# Shaping a minibinder against MmpR5

The surface this binder covers on MmpR5, an HTH-type transcriptional regulator from Mycobacteriales, consists of several helices and a short loop, with hydrophobic side chains lying among charged ones. The binder has 71 residues and two helices.

Target sequence: MSVNDGVDQMGAEPDIMEFVEQMGGYFESRSLTRLAGRLLGWLLVCDPERQSSEELATALAASSGGISTNARMLIQFGFIERLAVAGDRRTYFRLRPNAFAAGERERIRAMAELQDLADVGLRALGDAPPQRSRRLREMRDLLAYMENVVSDALGRYSQRTGEDD

Starting binder: PSPRLRRLRAMLKEAEKQLKKVVREFMKLASEGEEDDEEEEEELRRLRNIIKFLYMVVFVLIIKIEEEENR

Co-folded model of the target and the binder:
């Protein structure tokens, strides 16, 4: 019995683009931009892995401005990175190595930053009655708890794969 | 639906509204600004952090609603 492992499983371009559109819909349903979702979806499956702004605009039938704006969003969220290619003046983008684990590390950093800011506020309140500091203390305690939980889970995930973070 | 379920759904709706608002602000600044402007990049980082926080709130509320619906 022959296994249909290679021929029947080769994806057609239409199936890939359907995935890309579903990623767009996913982002849109979560109050993010559809184009950001499509952009991330494409960078998950595209070949070569790095894409110029022009290649992205063509592949997604989007304006160069739309690509630029949504790429800035994905960069800020830690999913993709901007890179330069020697001898080429164009801007390129690609998925960051371990982008989804990296995205969680960015979230942990953001929690830590907000905890530090909560500490600034608590120091500013000084000897104020405890009720005045309650909201800041509650915020800081929750963020610290969530940071510890997520950091521990991510550490276990990285050890189980035995590979890149 | 229970009073708790109604409250959770109302909280989710408000969180999603705020998330859309902040995402819109982020995208407007990103489309109008220049990458070399340090003050602008700092504001984009601030908006990003708010978006990440609201997304966590939305995620927790979705889980709480599912738990209440399966009670």
């Amino acid at each position: 019995m022959s296994v249909n492992d290679g021929v029947d499983q080769m994806g057609a371009e239409p199936d890939i683009m359907e995935f890309v559109e579903q990623m767009g819909g996913y982002f849109e349903s979560r109050s993010l931009t559809r184009l950001a979702g499509r952009l991330l979806g494409w960078l998950l499956v595209c070949d070569p892995e790095r894409q110029s702004s022009e290649e992205l605009a063509t592949a997604l039938a989007a304006s160069s401005g739309g690509i630029s704006t949504n790429a800035r969003m994905l960069i800020q969220f830690g999913f993709i990175e901007r890179l330069a290619v020697a001898g080429d003046r164009r801007t390129y983008f690609r998925l960051r190595p371990n982008a989804f684990a990296a995205g969680e590390r960015e979230r942990i950093r953001a929690m830590a930053e907000l905890q530090d800011l909560a500490d600034v506020g608590l120091r500013a309140l000084g000897d104020a009655p405890p009720q005045r500091s309650r909201r800041l203390r509650e915020m800081r305690d929750l963020l610290a708890y969530m940071e510890n939980v997520v950091s521990d889970a991510l550490g276990r995930y990285s050890q189980r794969t035995g590979e890149d973070d | 639906p229970s009073p708790r379920l109604r409250r959770l759904r109302a909280m989710l709706k408000e969180a999603e509204k705020q998330l859309k608002k902040v995402v819109r602000e982020f995208m407007k600044l990103a489309s109008e600004g220049e990458e070399d402007d340090e003050e602008e990049e700092e504001e984009l980082r601030r908006l990003r952090n708010i978006i990440k926080f609201l997304y966590m709130v939305v995620f927790v509320l979705i889980i709480k609603i599912e738990e209440e619906e399966n009670r």

All structures here are predictions, and every statement about binding is inferred from them, not measured. Each mutant is compared with the reference, the best design so far. Substitutions are always in the binder.

## 1. K52F

Q: Lys52, on the binder's second helix, rests against target Phe77. What does phenylalanine do here?

A: It is predicted to boost binding greatly, and K52F enters the reference. Phe52 keeps that contact and adds target Arg107 and Ala110. The ring probably fills this partly nonpolar patch better than a flexible, charged chain.

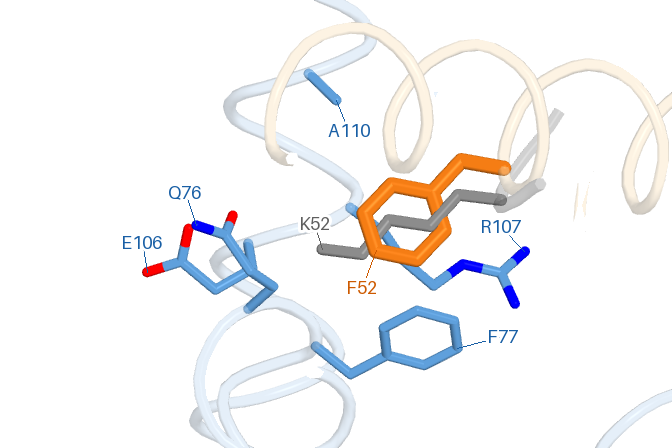
K52F beside target Phe77, Arg107 and Ala110, with the old side chain gray, the new one orange and target residues blue. The close-ups each come from a single predicted structure, whose polar contacts are dashed; the description keeps to bonds found in a majority of the models.

## 2. K20R

Q: Lys20, on the first helix, touches Ser31 in the target's loop. How does arginine compare?

A: The two are about level by the score, so the reference stays. Arg20 keeps the positive charge but only grazes target Ser31.

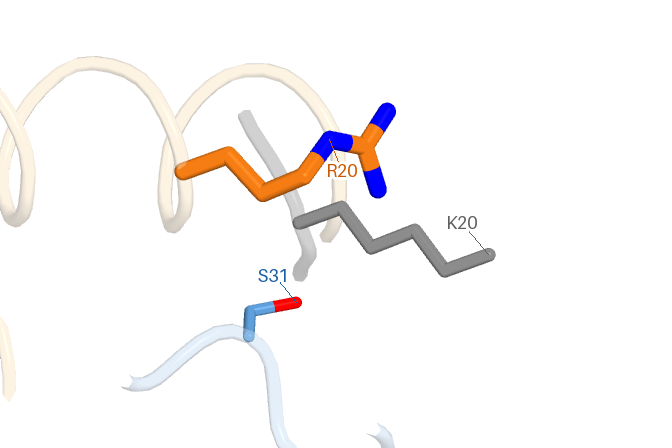
K20R beside target Ser31.

## 3. V23R

Q: Val23, on the first helix, sits against target Leu32. What happens with arginine?

A: The mutant is expected to be a weaker binder and is set aside. Arg23 still meets Leu32 and hydrogen-bonds to the backbone of target Ser31. Placing a charge beside leucine may cost more than that bond returns.

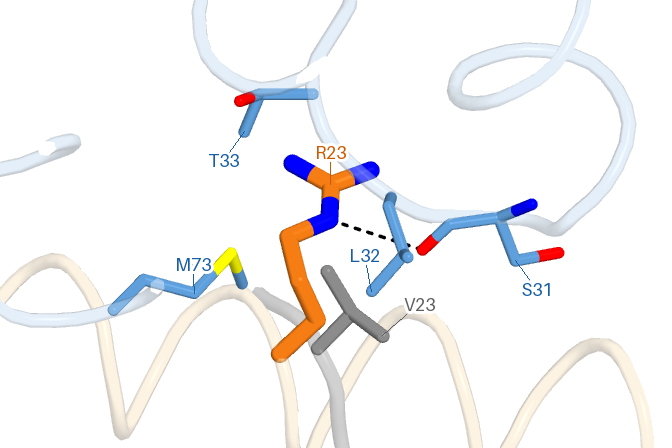
V23R near target Ser31, Leu32, Thr33 and Met73.

## 4. L29W

Q: Leu29, on the first helix, hardly reaches target Arg72. Does tryptophan make a difference?

A: Predicted binding is essentially unchanged, and leucine stays. Trp29 also makes only marginal contact, so its bulk probably adds little to the interface.

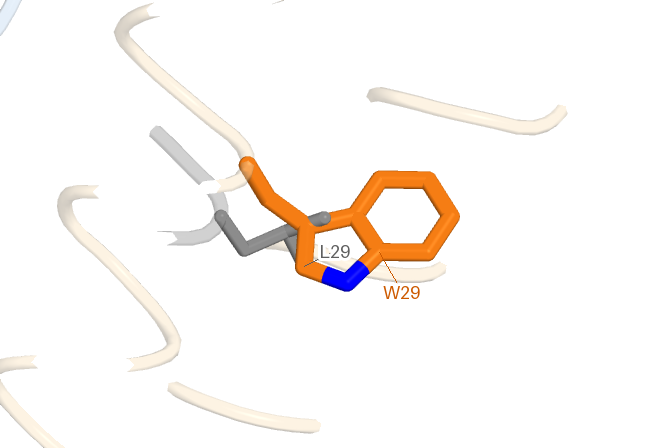
L29W, with no target residue close enough to draw.

## 5. F52R

Q: Binder Phe52 lies against target Phe77, Arg107 and Ala110. How does arginine fare?

A: It is inferior by the score, and phenylalanine remains. Arg52 touches Phe77 and hydrogen-bonds to its backbone, but loses the other partners. As with lysine, its positive charge may be unwelcome near target Arg107.

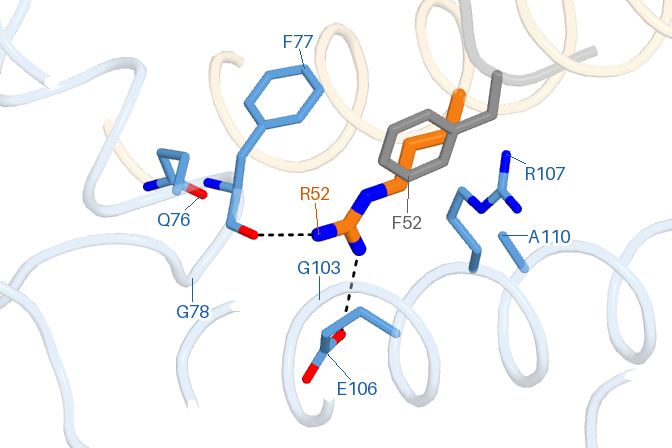
F52R near target Phe77, Arg107 and Ala110.

## 6. M56W

Q: Met56, on the second helix, contacts target Leu142, Leu143 and Met146. What follows from a larger hydrophobic side chain?

A: The mutant is expected to bind about as well, leaving the reference unchanged. Trp56 keeps those partners and adds target Met111. This patch seems to tolerate extra bulk without rewarding it.

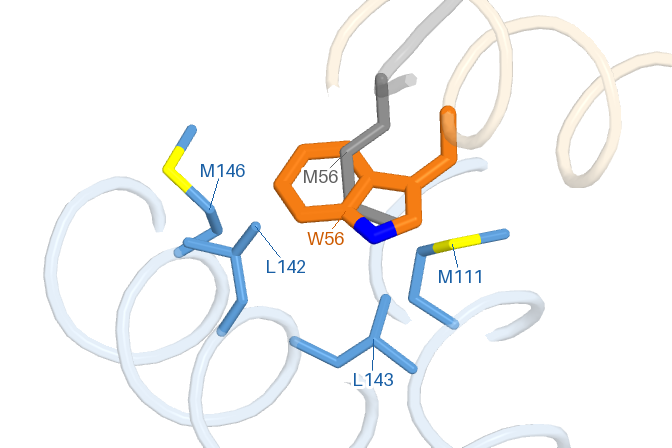
M56W among target Met111, Leu142, Leu143 and Met146.

## 7. K20S, E35Q and L44W

Q: Binder Lys20 touches target Ser31, and Leu44 on the second helix meets target Gln76. Glu35, in the binder's loop, hydrogen-bonds to target Ser68 and leans on target Arg72. What if all three change?

A: The combination is far inferior by the score and is dropped. No reliable bound arrangement emerges, so contacts cannot explain the result.

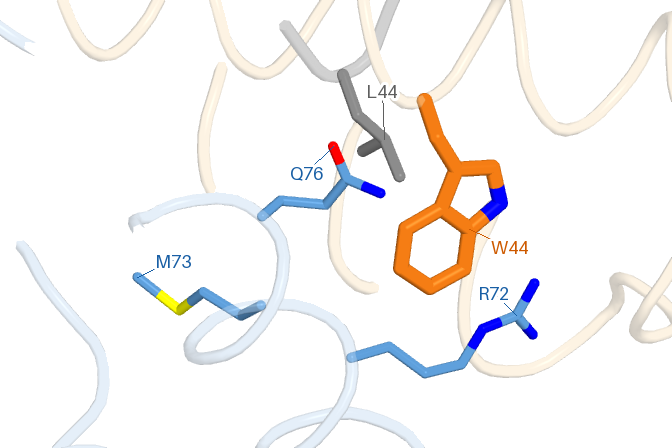
L44W with target Arg72, Met73 and Gln76.

## 8. L19Q, K20N and A30Y

Q: On the first helix, Leu19 and Lys20 touch target Ser31, while Ala30 sits against target Arg72 and hydrogen-bonds to it through its own backbone. How do these replacements fare?

A: Together they are predicted to diminish binding sharply, and none is kept. The binder cannot be placed with confidence. Tyrosine might crowd the space alanine occupied, but its effect is not isolated.

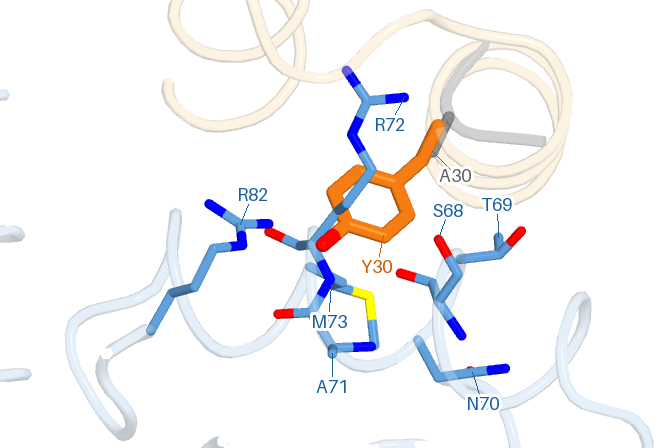
A30Y, laid onto the reference's pose, near target Thr69, Arg72 and Met73.

## 9. Y55Q

Q: Tyr55, on the second helix, touches target Leu32 and hydrogen-bonds to the backbone of target Arg30. What does glutamine bring?

A: A stronger binder is expected, and Y55Q is carried forward. Gln55 hydrogen-bonds to target Arg107 instead, while binder Phe26 gains contact with target Arg72. The smaller amide may be well placed to accept a bond from arginine.

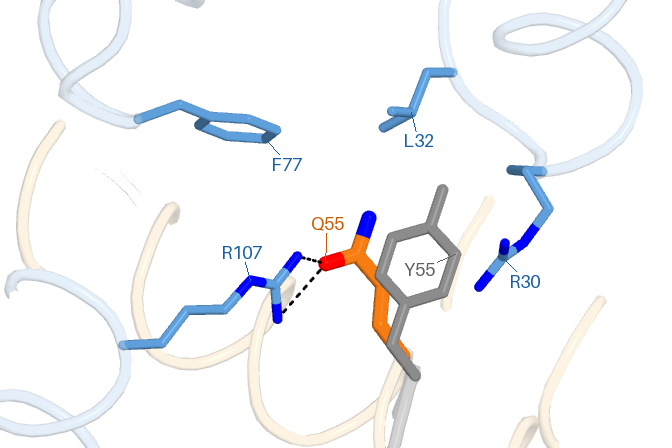
Y55Q among target Arg30, Leu32, Phe77 and Arg107.

## 10. F26I, E35D and R48A

Q: Phe26, on the first helix, covers target Arg72, Met73 and Gln76. Binder Glu35 contacts target Ser68, Arg72 and Arg82. Arg48, on the second helix, lies along target Gln76 and Phe77, bonding to the Gln76 backbone and pairing with target Glu106. What does shrinking all three do?

A: This mutant is expected to be a much weaker binder and is discarded. Ile26 retains only Met73, and Ala48 loses the polar bonds, although Asp35 forms salt bridges with target Arg72 and Arg82. The losses plausibly outweigh that pairing.

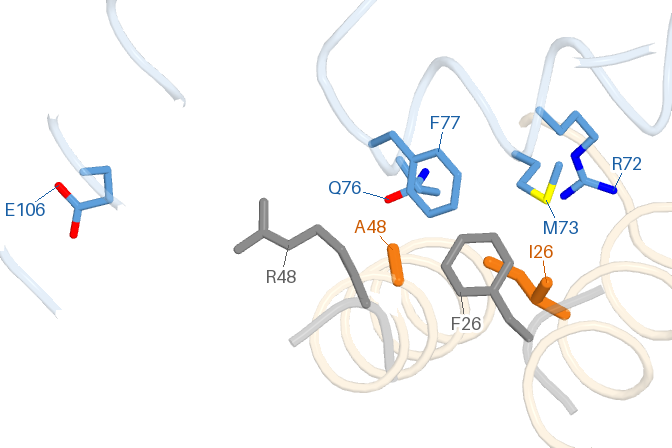
R48A and F26I with target Arg72, Met73, Gln76, Phe77 and Glu106.

## 11. M11Q, E35D and I62E

Q: Met11 on the first helix and Ile62 on the second have no steady target partner, while binder Glu35 contacts target Ser68, Arg72 and Arg82. How does this trio of substitutions compare?

A: It is superior by the score, and all three join the reference. Glu62 forms a salt bridge with target Arg30, while Gln11 and Asp35 make no lasting contact. The new charge pair is a plausible cause, but is not tested alone.

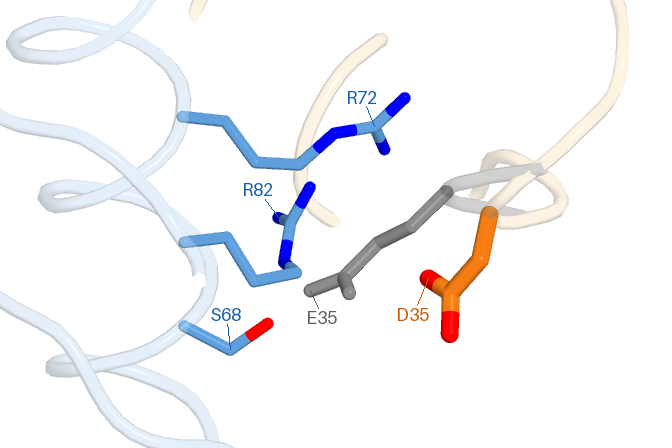
E35D with target Ser68, Arg72 and Arg82.

## 12. L19S, E34F and R48Q

Q: Binder Leu19 touches target Ser31, Glu34 in the binder's loop skims target Arg72, and binder Arg48 engages target Gln76, Phe77 and Glu106. What comes of replacing them?

A: The set is predicted to diminish binding, so the reference holds. Phe34 meets target Arg72, Ile75, Arg82 and Phe93, and Gln48 hydrogen-bonds to target Gln76, Glu106 and Arg109. These gains may not repay the lost Glu106 salt bridge and Ser19's faint contact.

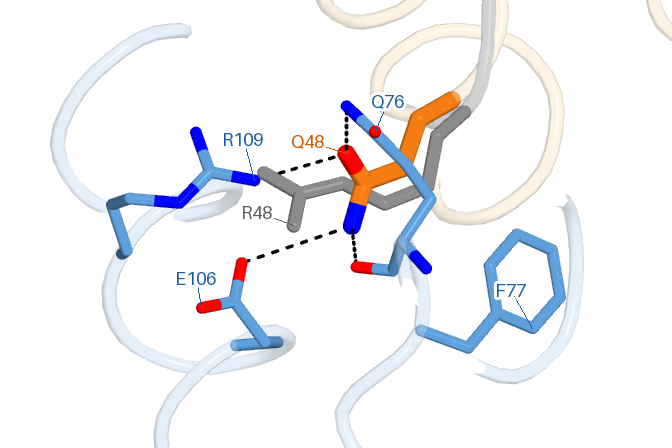
R48Q near target Gln76, Phe77, Glu106 and Arg109.

## 13. E41K, F52Y and Q55S

Q: On the second helix, Glu41 pairs with target Arg72 and hydrogen-bonds to target Gln76. Binder Phe52 occupies the patch by target Phe77, and Gln55 bonds to target Arg107. How does the mutant rank?

A: By the score it is far inferior, and it is not kept. Tyr52 preserves the ring's contacts, but Lys41 loses the salt bridge and Ser55 has no steady partner. Reversing a charge near Arg72 may contribute, though the effects cannot be separated.

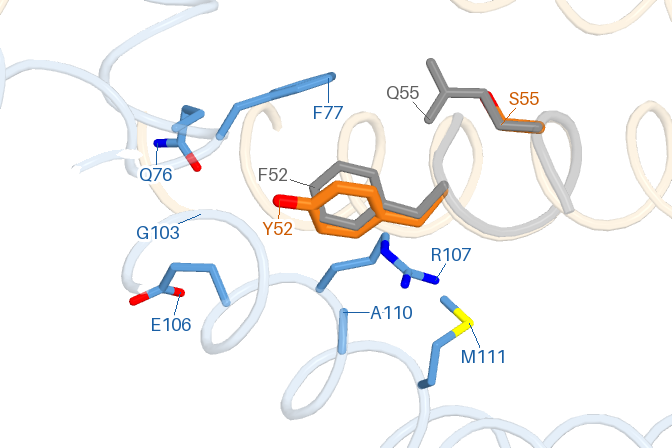
F52Y and Q55S near target Phe77, Glu106, Arg107 and Ala110.

## 14. R48L

Q: Binder Arg48 lies against target Gln76 and Phe77 and bonds to target Glu106 and the Gln76 backbone. What does leucine alone do?

A: Weaker binding is expected, so arginine stays. Leu48 keeps the packing but can form neither polar bond. Alanine and glutamine also lose the Glu106 salt bridge, suggesting that positive charge matters here.

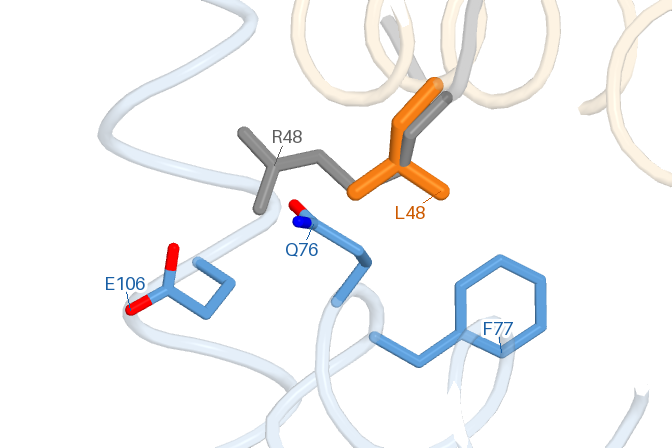
R48L beside target Gln76, Phe77 and Glu106.

## 15. F26Q, F52D and E62W

Q: Binder Phe26 and Phe52 cover the patches around target Met73 and Phe77, and binder Glu62 pairs with target Arg30. What happens when all three change character?

A: A much weaker binder is expected, with no dependable placement, and the reference stands. Contacts offer no explanation, though removing both rings and a charge pair is plausibly costly.

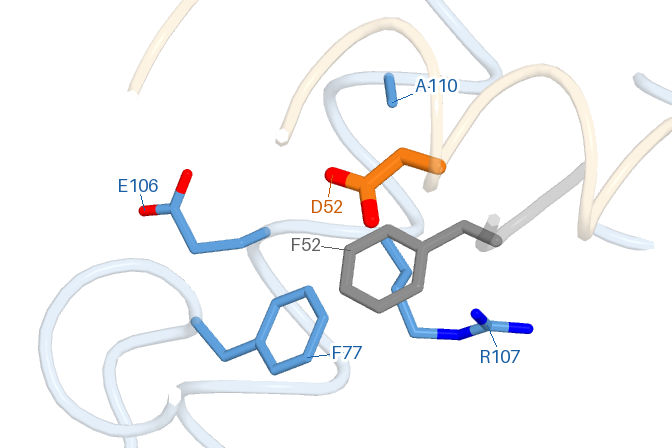
F52D with target Phe77, Glu106, Arg107 and Ala110.

## 16. L19H, N49V and F53L

Q: Binder Leu19 touches target Ser31. On the second helix, Asn49 meets target Ala110 and hydrogen-bonds to target Glu113, while Phe53 contacts target Leu114 and Met139. What is the combined effect?

A: The substitutions are predicted to diminish binding greatly and are dropped. His19 gains a bond to the backbone of target Arg30, but Val49 loses its hydrogen bond and Leu53 misses Met139. A looser fit along the second helix may be responsible.

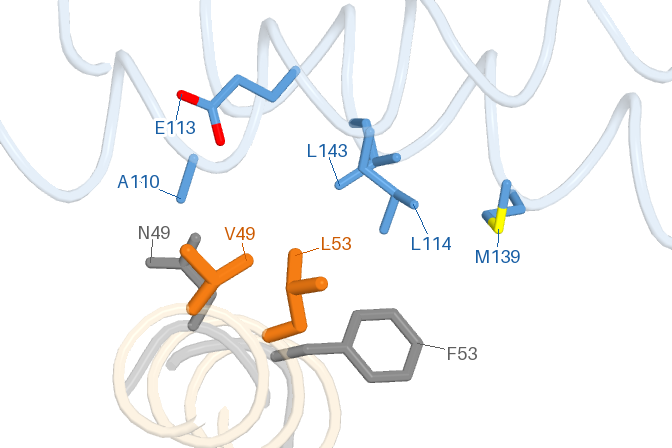
F53L and N49V near target Ala110, Glu113, Leu114 and Met139.

## What MmpR5 wants from a binder

The best design is mutant 11, which carries M11Q, E35D, K52F, Y55Q and I62E. It is far superior to the start by the score, and its interface is confidently predicted.

Final binder: PSPRLRRLRAQLKEAEKQLKKVVREFMKLASEGEDDDEEEEEELRRLRNIIFFLQMVVFVLEIKIEEEENR

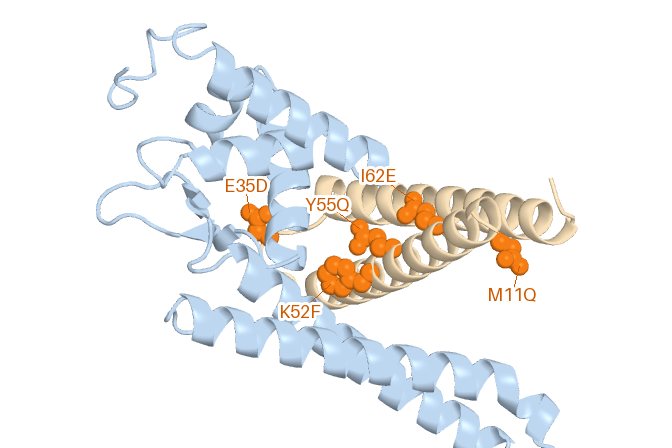
The final complex, with the target pale blue, the binder pale orange and side chains that differ from the start as orange spheres.

Judged by single substitutions, the predictions favor binder Phe52 against target Phe77, Arg107 and Ala110, Gln55 bonding to target Arg107, positively charged Arg48 by target Glu106, and small, nonpolar Val23 on target Leu32.

Combined substitutions give less certain support to aromatic rings at binder positions 26 and 53, a small residue at 30, a hydrogen-bonding amide at 49, and acids at 41 and 62 facing target Arg72 and Arg30, respectively.

The predictions argue against arginine at binder positions 23 and 52 and against removing the charge at 48. They show no benefit from tryptophan at 29 or 56, even where it adds a contact.